# Varying a minibinder against a Cytophagales protein

The target is the Type I restriction enzyme R protein N-terminal domain-containing protein from Cytophagales.

Target sequence: MQTLNLPSYECRISQKEEGDFIFDFIRKKFILLTPEEWVRQHLVNYLHKDLGYPKGLIKIETGVTYNARMKRSDVVIYNNEGNPHILVECKAPTVKINQSTLEQAAMYNRTLKAPIILLSNGLVHYTFKLDEDGQLINLSEIPKFEHKKR

Starting binder: DEELYRRMSPEQQAQYDEAERIIKAIERLDDEAERNGLPGASPELQYARMNAMFRAVSLKRQAAQ

The two are predicted to dock like this:
């Protein structure tokens, strides 16, 4: 698999007749290893191990449909109040991030209404907020997990 | 996109045009570097491209409202 701009970690890979599978420590099962899944697993590991997001606040959700055939595995990080905090969109490393990609990510967030969107192809990471006027506000880095307030 | 551009004020159109010039200039630099096996634009230039992309998308979203 391609080297990413994310910390490497000891991935659990299971080779099966149908292809390679990667262990997903959030969903606690082996998932078919695709280039996009490679990015997702590394990004989730980075969020948890390096940025401190607790596993219990990281959800990988499937079944969100925007049309009849569009099903995706979305990563959502929740805050300590149980509300969506970060929508994480993963793309394969060969997917170039452009204006259309940013527009799609913002559109996907209309239902979830997470204040922060993280869009990544594993090589480049785009983190932004949506303000009250719908503007995309660049964040210079992926925020670290903020532990509970008093 | 052309309809959204027409909905922009002259000031917004100028901002959109500047954002597009920045995006295209840096993308051309990256394309040339790739053809020559060289590193792409510096982190500072990539940050500028990123901000320009956010600006262009924001202007289109505001025009669509």

All structures here are computer models, and all binding effects are predicted from them rather than measured.

## Arg49 to Leu and Met53 to Ile

In the binder's third helix, Arg49 hydrogen-bonds to the target's Tyr126 and Ile97 backbone, while Met53 rests against target Asn98, Gln99, Leu102 and Tyr126. Replacing both scores below the starting design, which remains the baseline. The model finds no reliable bound arrangement, so contacts cannot show which substitution is responsible.

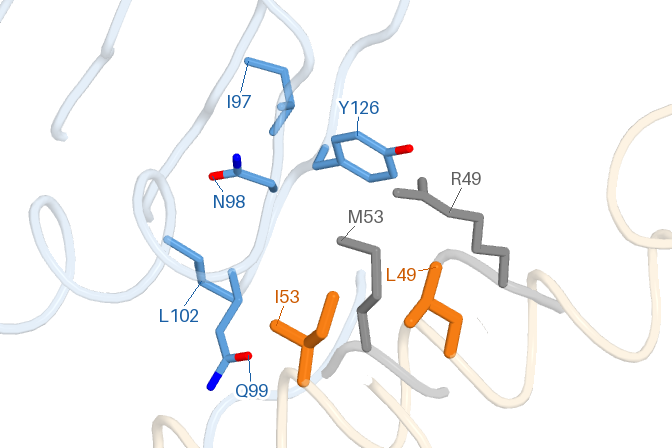
Arg49 to Leu and Met53 to Ile near Ile97, Leu102 and Tyr126, with old side chains gray, new ones orange and target residues blue. Throughout, dashed lines are the polar contacts of just the one model drawn; the description keeps to bonds found in a majority of the models.

## Ser58 to Phe

Binder Ser58 touches the target's Gln135 and hydrogen-bonds to its Leu136 backbone. Phenylalanine is predicted to diminish binding. Its placement is uncertain, but the ring cannot make that bond and may be too bulky here.

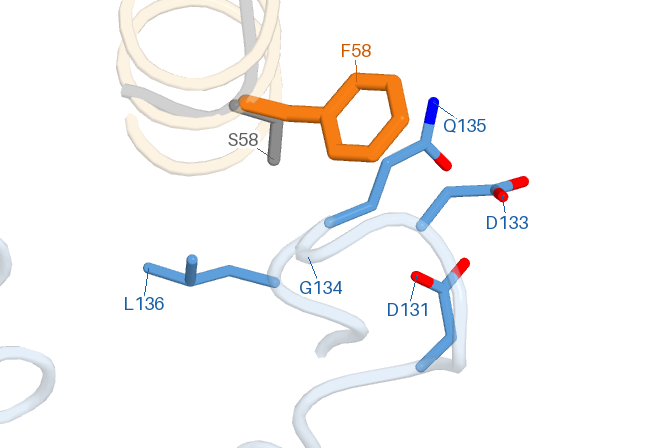
Ser58 to Phe, overlaid on the earlier pose beside target Gln135 and Leu136.

## Glu20 to Gln

From the binder's second helix, Glu20 hydrogen-bonds to target Gln99. The substitution comes out ahead in the prediction and becomes the baseline. Gln20 keeps the bond, and binder Lys60 now packs against target Glu103. A neutral amide may suit this neighborhood better than another negative charge.

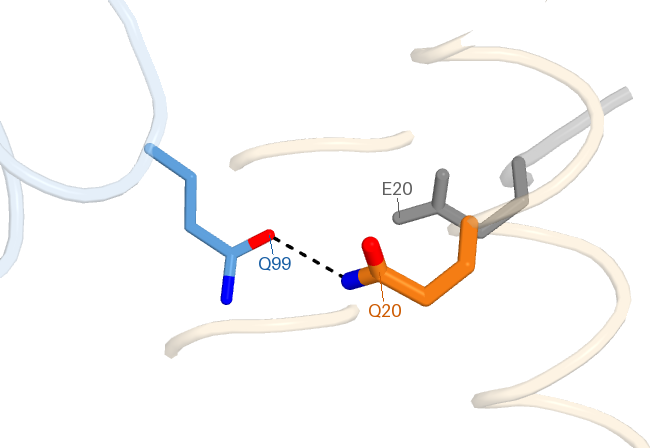
Glu20 to Gln beside target Gln99.

## Gln20 to Asn and Met50 to Leu

This step shortens binder Gln20, which bonds to target Gln99, and replaces Met50, which lies against target Tyr126 and Asn138. The pair scores far below the baseline. No dependable pose emerges; lost reach at either position could be the cause.

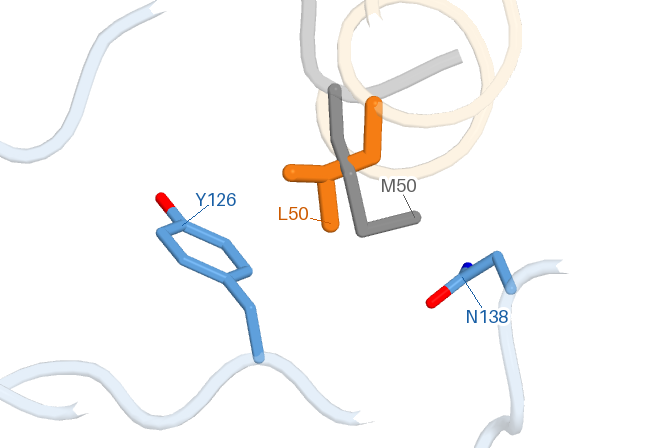
Met50 to Leu near target Tyr126 and Asn138.

## Asn51 to Met

Binder Asn51 bonds to target Asn138 in the starting model but has no consistent partner in the current baseline. With methionine, the modelled interface improves, and the substitution is kept. Met51 leans on Asn138, perhaps because a long, flexible chain can make contact without the precise geometry a hydrogen bond needs.

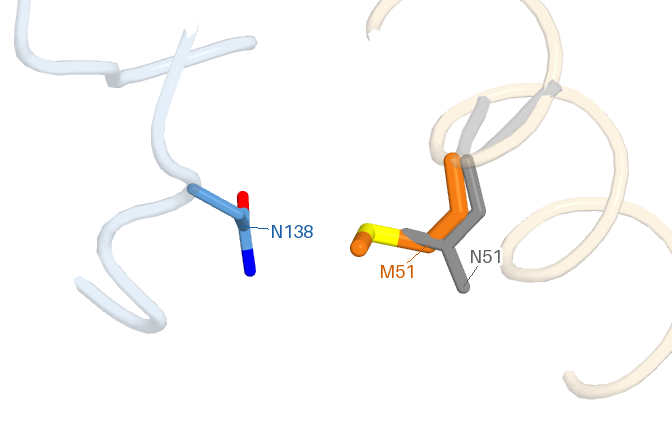
Asn51 to Met beside target Asn138.

## Tyr47 to Gln and Arg49 to Tyr

Binder Tyr47 grazes target Asn138, while Arg49 bonds to the target's Ile97 backbone and Tyr126. Together, these substitutions are expected to hurt. Gln47 finds no lasting contact, and Tyr49 only brushes target Ile97, Asn98 and Tyr126. Added packing by binder Met53 and Arg61 apparently fails to compensate, though neither substitution can be blamed alone.

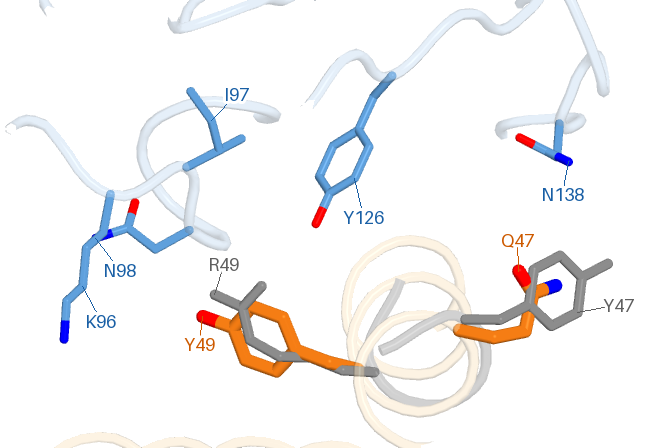
Tyr47 to Gln and Arg49 to Tyr near target Ile97, Tyr126 and Asn138.

## Met50 to Tyr

Binder Met50 sits against target Tyr126 and Asn138. With tyrosine there, the modelled interface deteriorates sharply. The ring contacts target Leu102 and Tyr126, but binder Met53 loses Tyr126. Binder Tyr16 also loses its hydrogen bond to target Gln99, and binder Asp31 its salt bridge to target Lys96. The rigid ring may push the binder out of position.

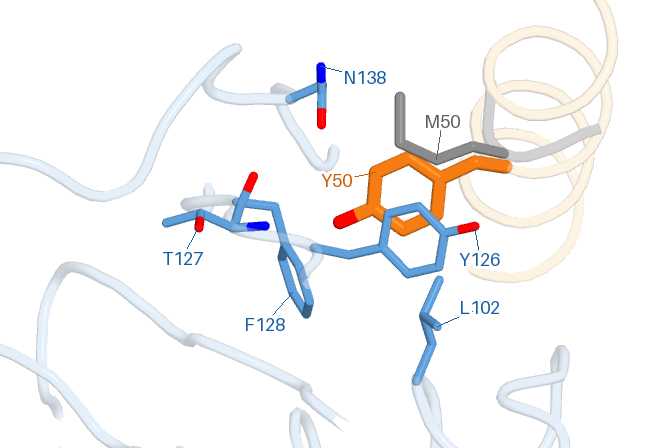
Met50 to Tyr among target Leu102, Tyr126 and Asn138.

## Ala64 to Leu

Near the end of the binder's third helix, Ala64 makes no regular contact with the target. Leucine leaves predicted binding essentially unchanged and is not kept. It finds no stable partner either, which probably explains the tie.

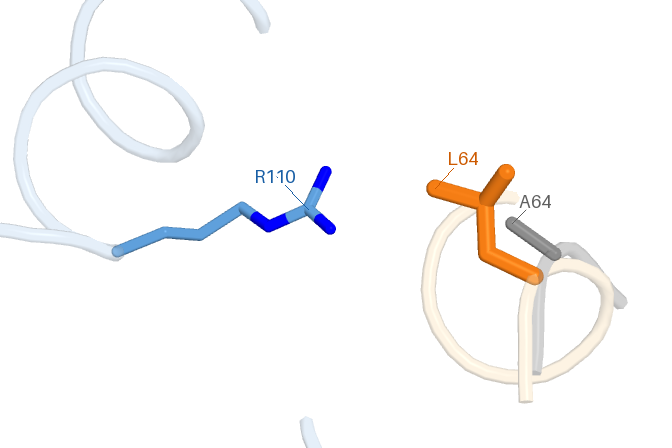
Ala64 to Leu near target Arg110.

## Arg61 to Val and Ala64 to Leu

The same leucine now accompanies a change to binder Arg61, which touches the target's Ala106 and bonds to its Gly134 backbone. This combination is predicted to boost binding, and both substitutions carry forward. Val61 and binder Gln62 settle against Gly134, while Leu64 reaches target Met107 and Arg110. Target Gln99 gains contact with binder Met53 and loses it with Val57. Since leucine alone does little, compact valine may let the helix end sit where leucine becomes useful.

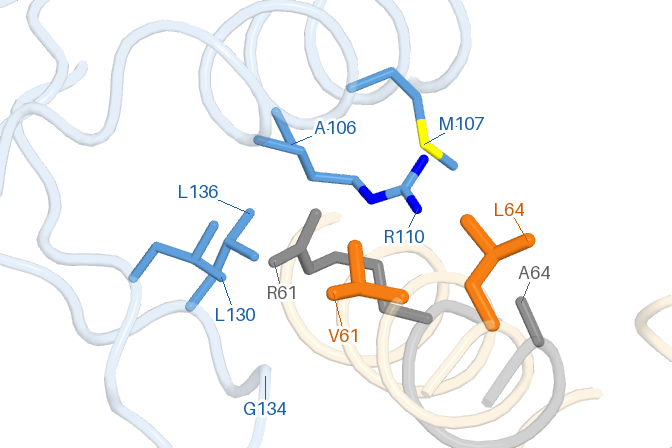
Arg61 to Val and Ala64 to Leu near target Met107, Arg110 and Gly134.

## Asp31 to Leu and Val57 to Asn

Binder Asp31 forms a salt bridge with target Lys96, and Val57 nestles among target Leu102, Glu103 and Leu136. The variant falls far behind in the prediction and has no trustworthy pose. Removing a charge pair or placing an amide between leucines could each be costly.

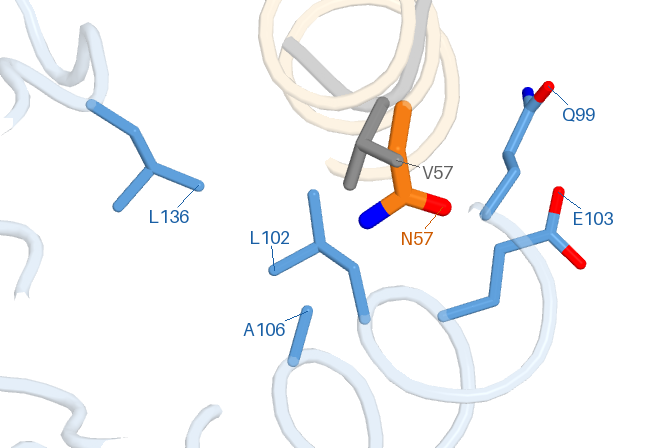
Val57 to Asn among target Leu102, Glu103 and Leu136.

## Gln62 to His and Leu64 to Tyr

Binder Gln62 bonds to the target's Asp133 backbone and touches its Gly134; Leu64 lies on target Met107 and Arg110. This step scores below the baseline. His62 keeps the bond but loses Gly134, while Tyr64 retains leucine's partners. Either ring may fit less comfortably than the chain it replaces.

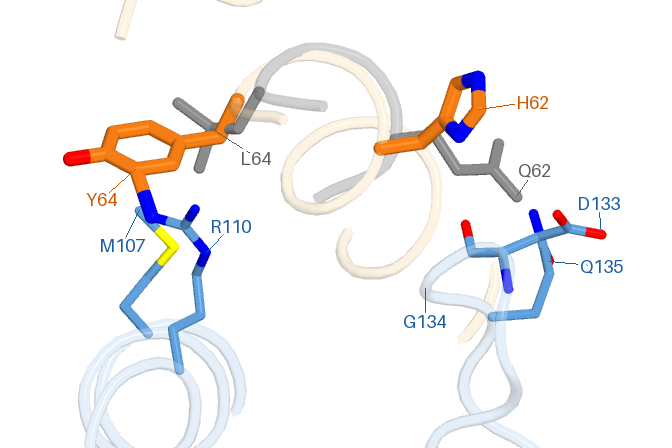
Gln62 to His and Leu64 to Tyr near target Met107, Arg110 and Asp133.

## Met53 to Gln

Binder Met53 spans target Asn98, Gln99, Leu102 and Tyr126. Glutamine is expected to hurt binding badly. It merely skims Gln99, and binder Asp31 and Arg49 lose their links to target Lys96 and Ile97. The two side chains are similar in length, so methionine's nonpolar character is probably what matters.

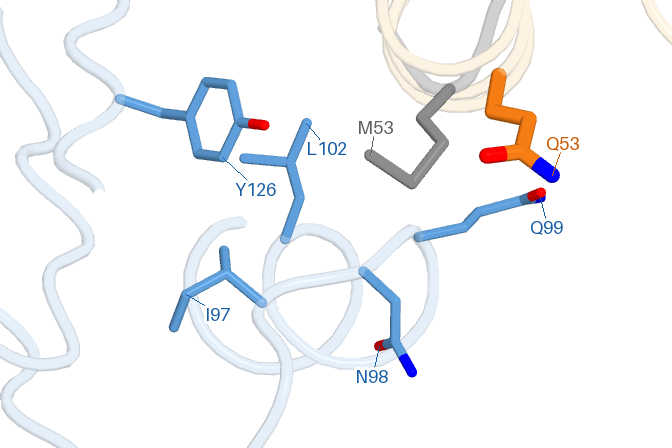
Met53 to Gln near target Gln99, Leu102 and Tyr126.

## Arg49 to Leu

Binder Arg49 hydrogen-bonds to the target's Ile97 backbone. Leucine scores level with the baseline, so arginine stays. Leu49 has no persistent contact, suggesting that the bond is dispensable. That hints at Met53 to Ile as the trouble in the first step, although the baseline has since changed.

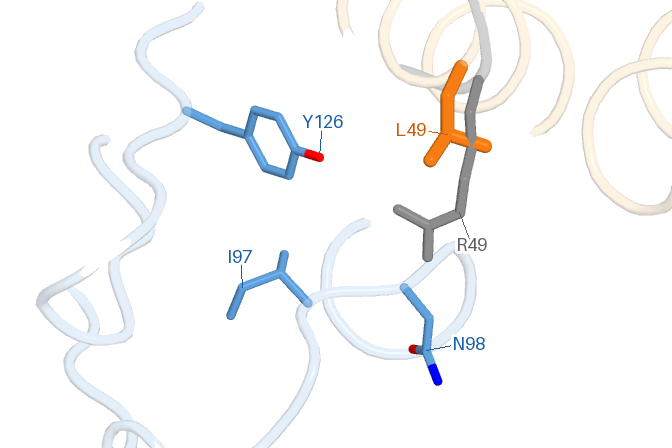
Arg49 to Leu near target Ile97, Asn98 and Tyr126.

## Val57 to Gln

Binder Val57 contacts target Leu102, Glu103 and Leu136. Glutamine is predicted to diminish binding greatly. It still meets both leucines and trades Glu103 for target Ala106, but binder Tyr16, Gln20 and Asp31 lose their polar links to target Gln99 and Lys96. As with asparagine earlier, an amide seems poorly suited to this largely hydrophobic spot.

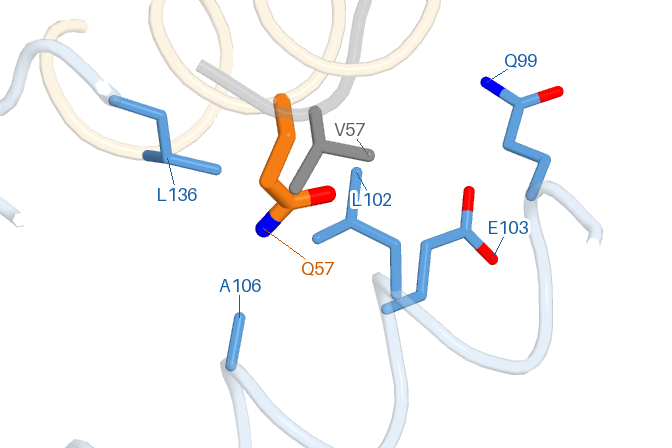
Val57 to Gln among target Leu102, Ala106 and Leu136.

## Phe54 to Ser

Binder Phe54 covers target Leu102, Tyr126, Phe128, Leu136 and Asn138. Serine comes out about even in the prediction, and phenylalanine is retained. Ser54 touches Phe128 and Leu136 and bonds to the Leu136 backbone, while binder Met50 picks up Phe128. These gains may offset the missing ring and contacts lost by binder Tyr16, Met53 and Val61, but they do not fully explain the tie.

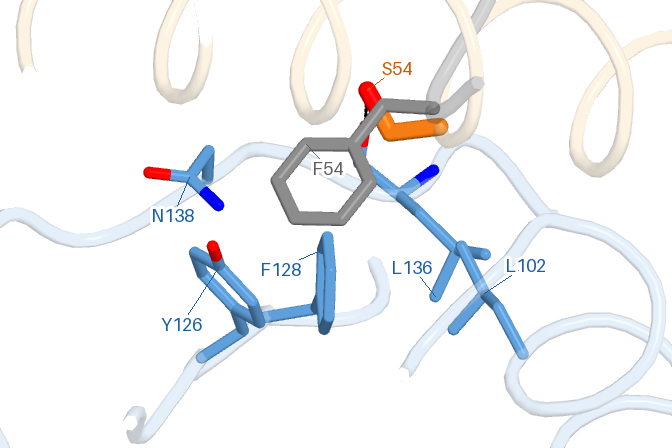
Phe54 to Ser near target Tyr126, Phe128 and Leu136.

## Arg55 to Ser

Binder Arg55 makes only glancing contact with target Gln135. Predicted binding hardly moves with serine, and the baseline stands. Ser55 has no regular partner, though binder Val61 gains contact with target Met107. The position appears peripheral.

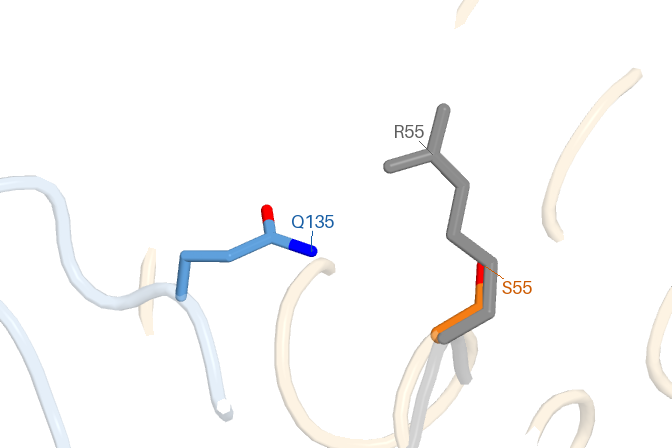
Arg55 to Ser beside target Gln135.

## What this target wants

The best design carries Glu20 to Gln, Asn51 to Met, Arg61 to Val and Ala64 to Leu. It scores far above the start, with a confidently modelled interface.

Final binder: DEELYRRMSPEQQAQYDEAQRIIKAIERLDDEAERNGLPGASPELQYARMMAMFRAVSLKVQALQ

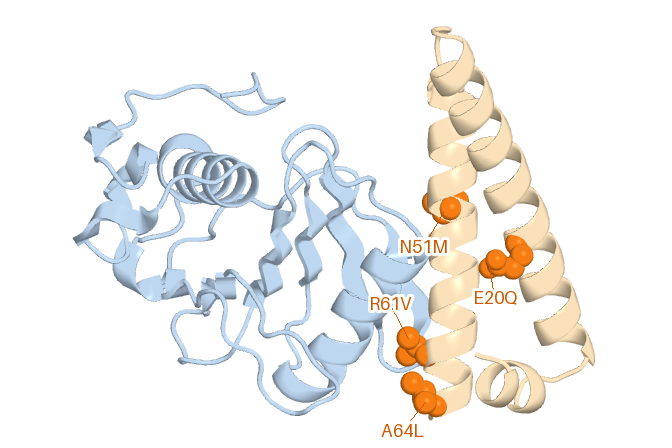
The final complex, with the target pale blue, the binder pale orange and substituted side chains as orange spheres.

The predictions favor a nonpolar face on the binder's third helix, with flexible Met50 and Met53 and compact Val57 covering target Leu102, Tyr126 and Leu136. They also favor Val61 paired with Leu64, near target Gly134, Met107 and Arg110. Methionine is preferred at binder position 51, although its contact does not persist in the final model.

Around that core, the preferred binder residues are polar: neutral Gln20 facing target Gln99, small Ser58 at the target's Leu136 backbone, and Asp31, Glu34 and Lys60 opposite the charges of target Lys96 and Glu103. Those salt bridges are never tested alone.

Binder positions 49, 54 and 55 each tolerate the single substitution tried. The predictions argue against amides at 53 or 57 and bulky aromatic rings at 50 or 58.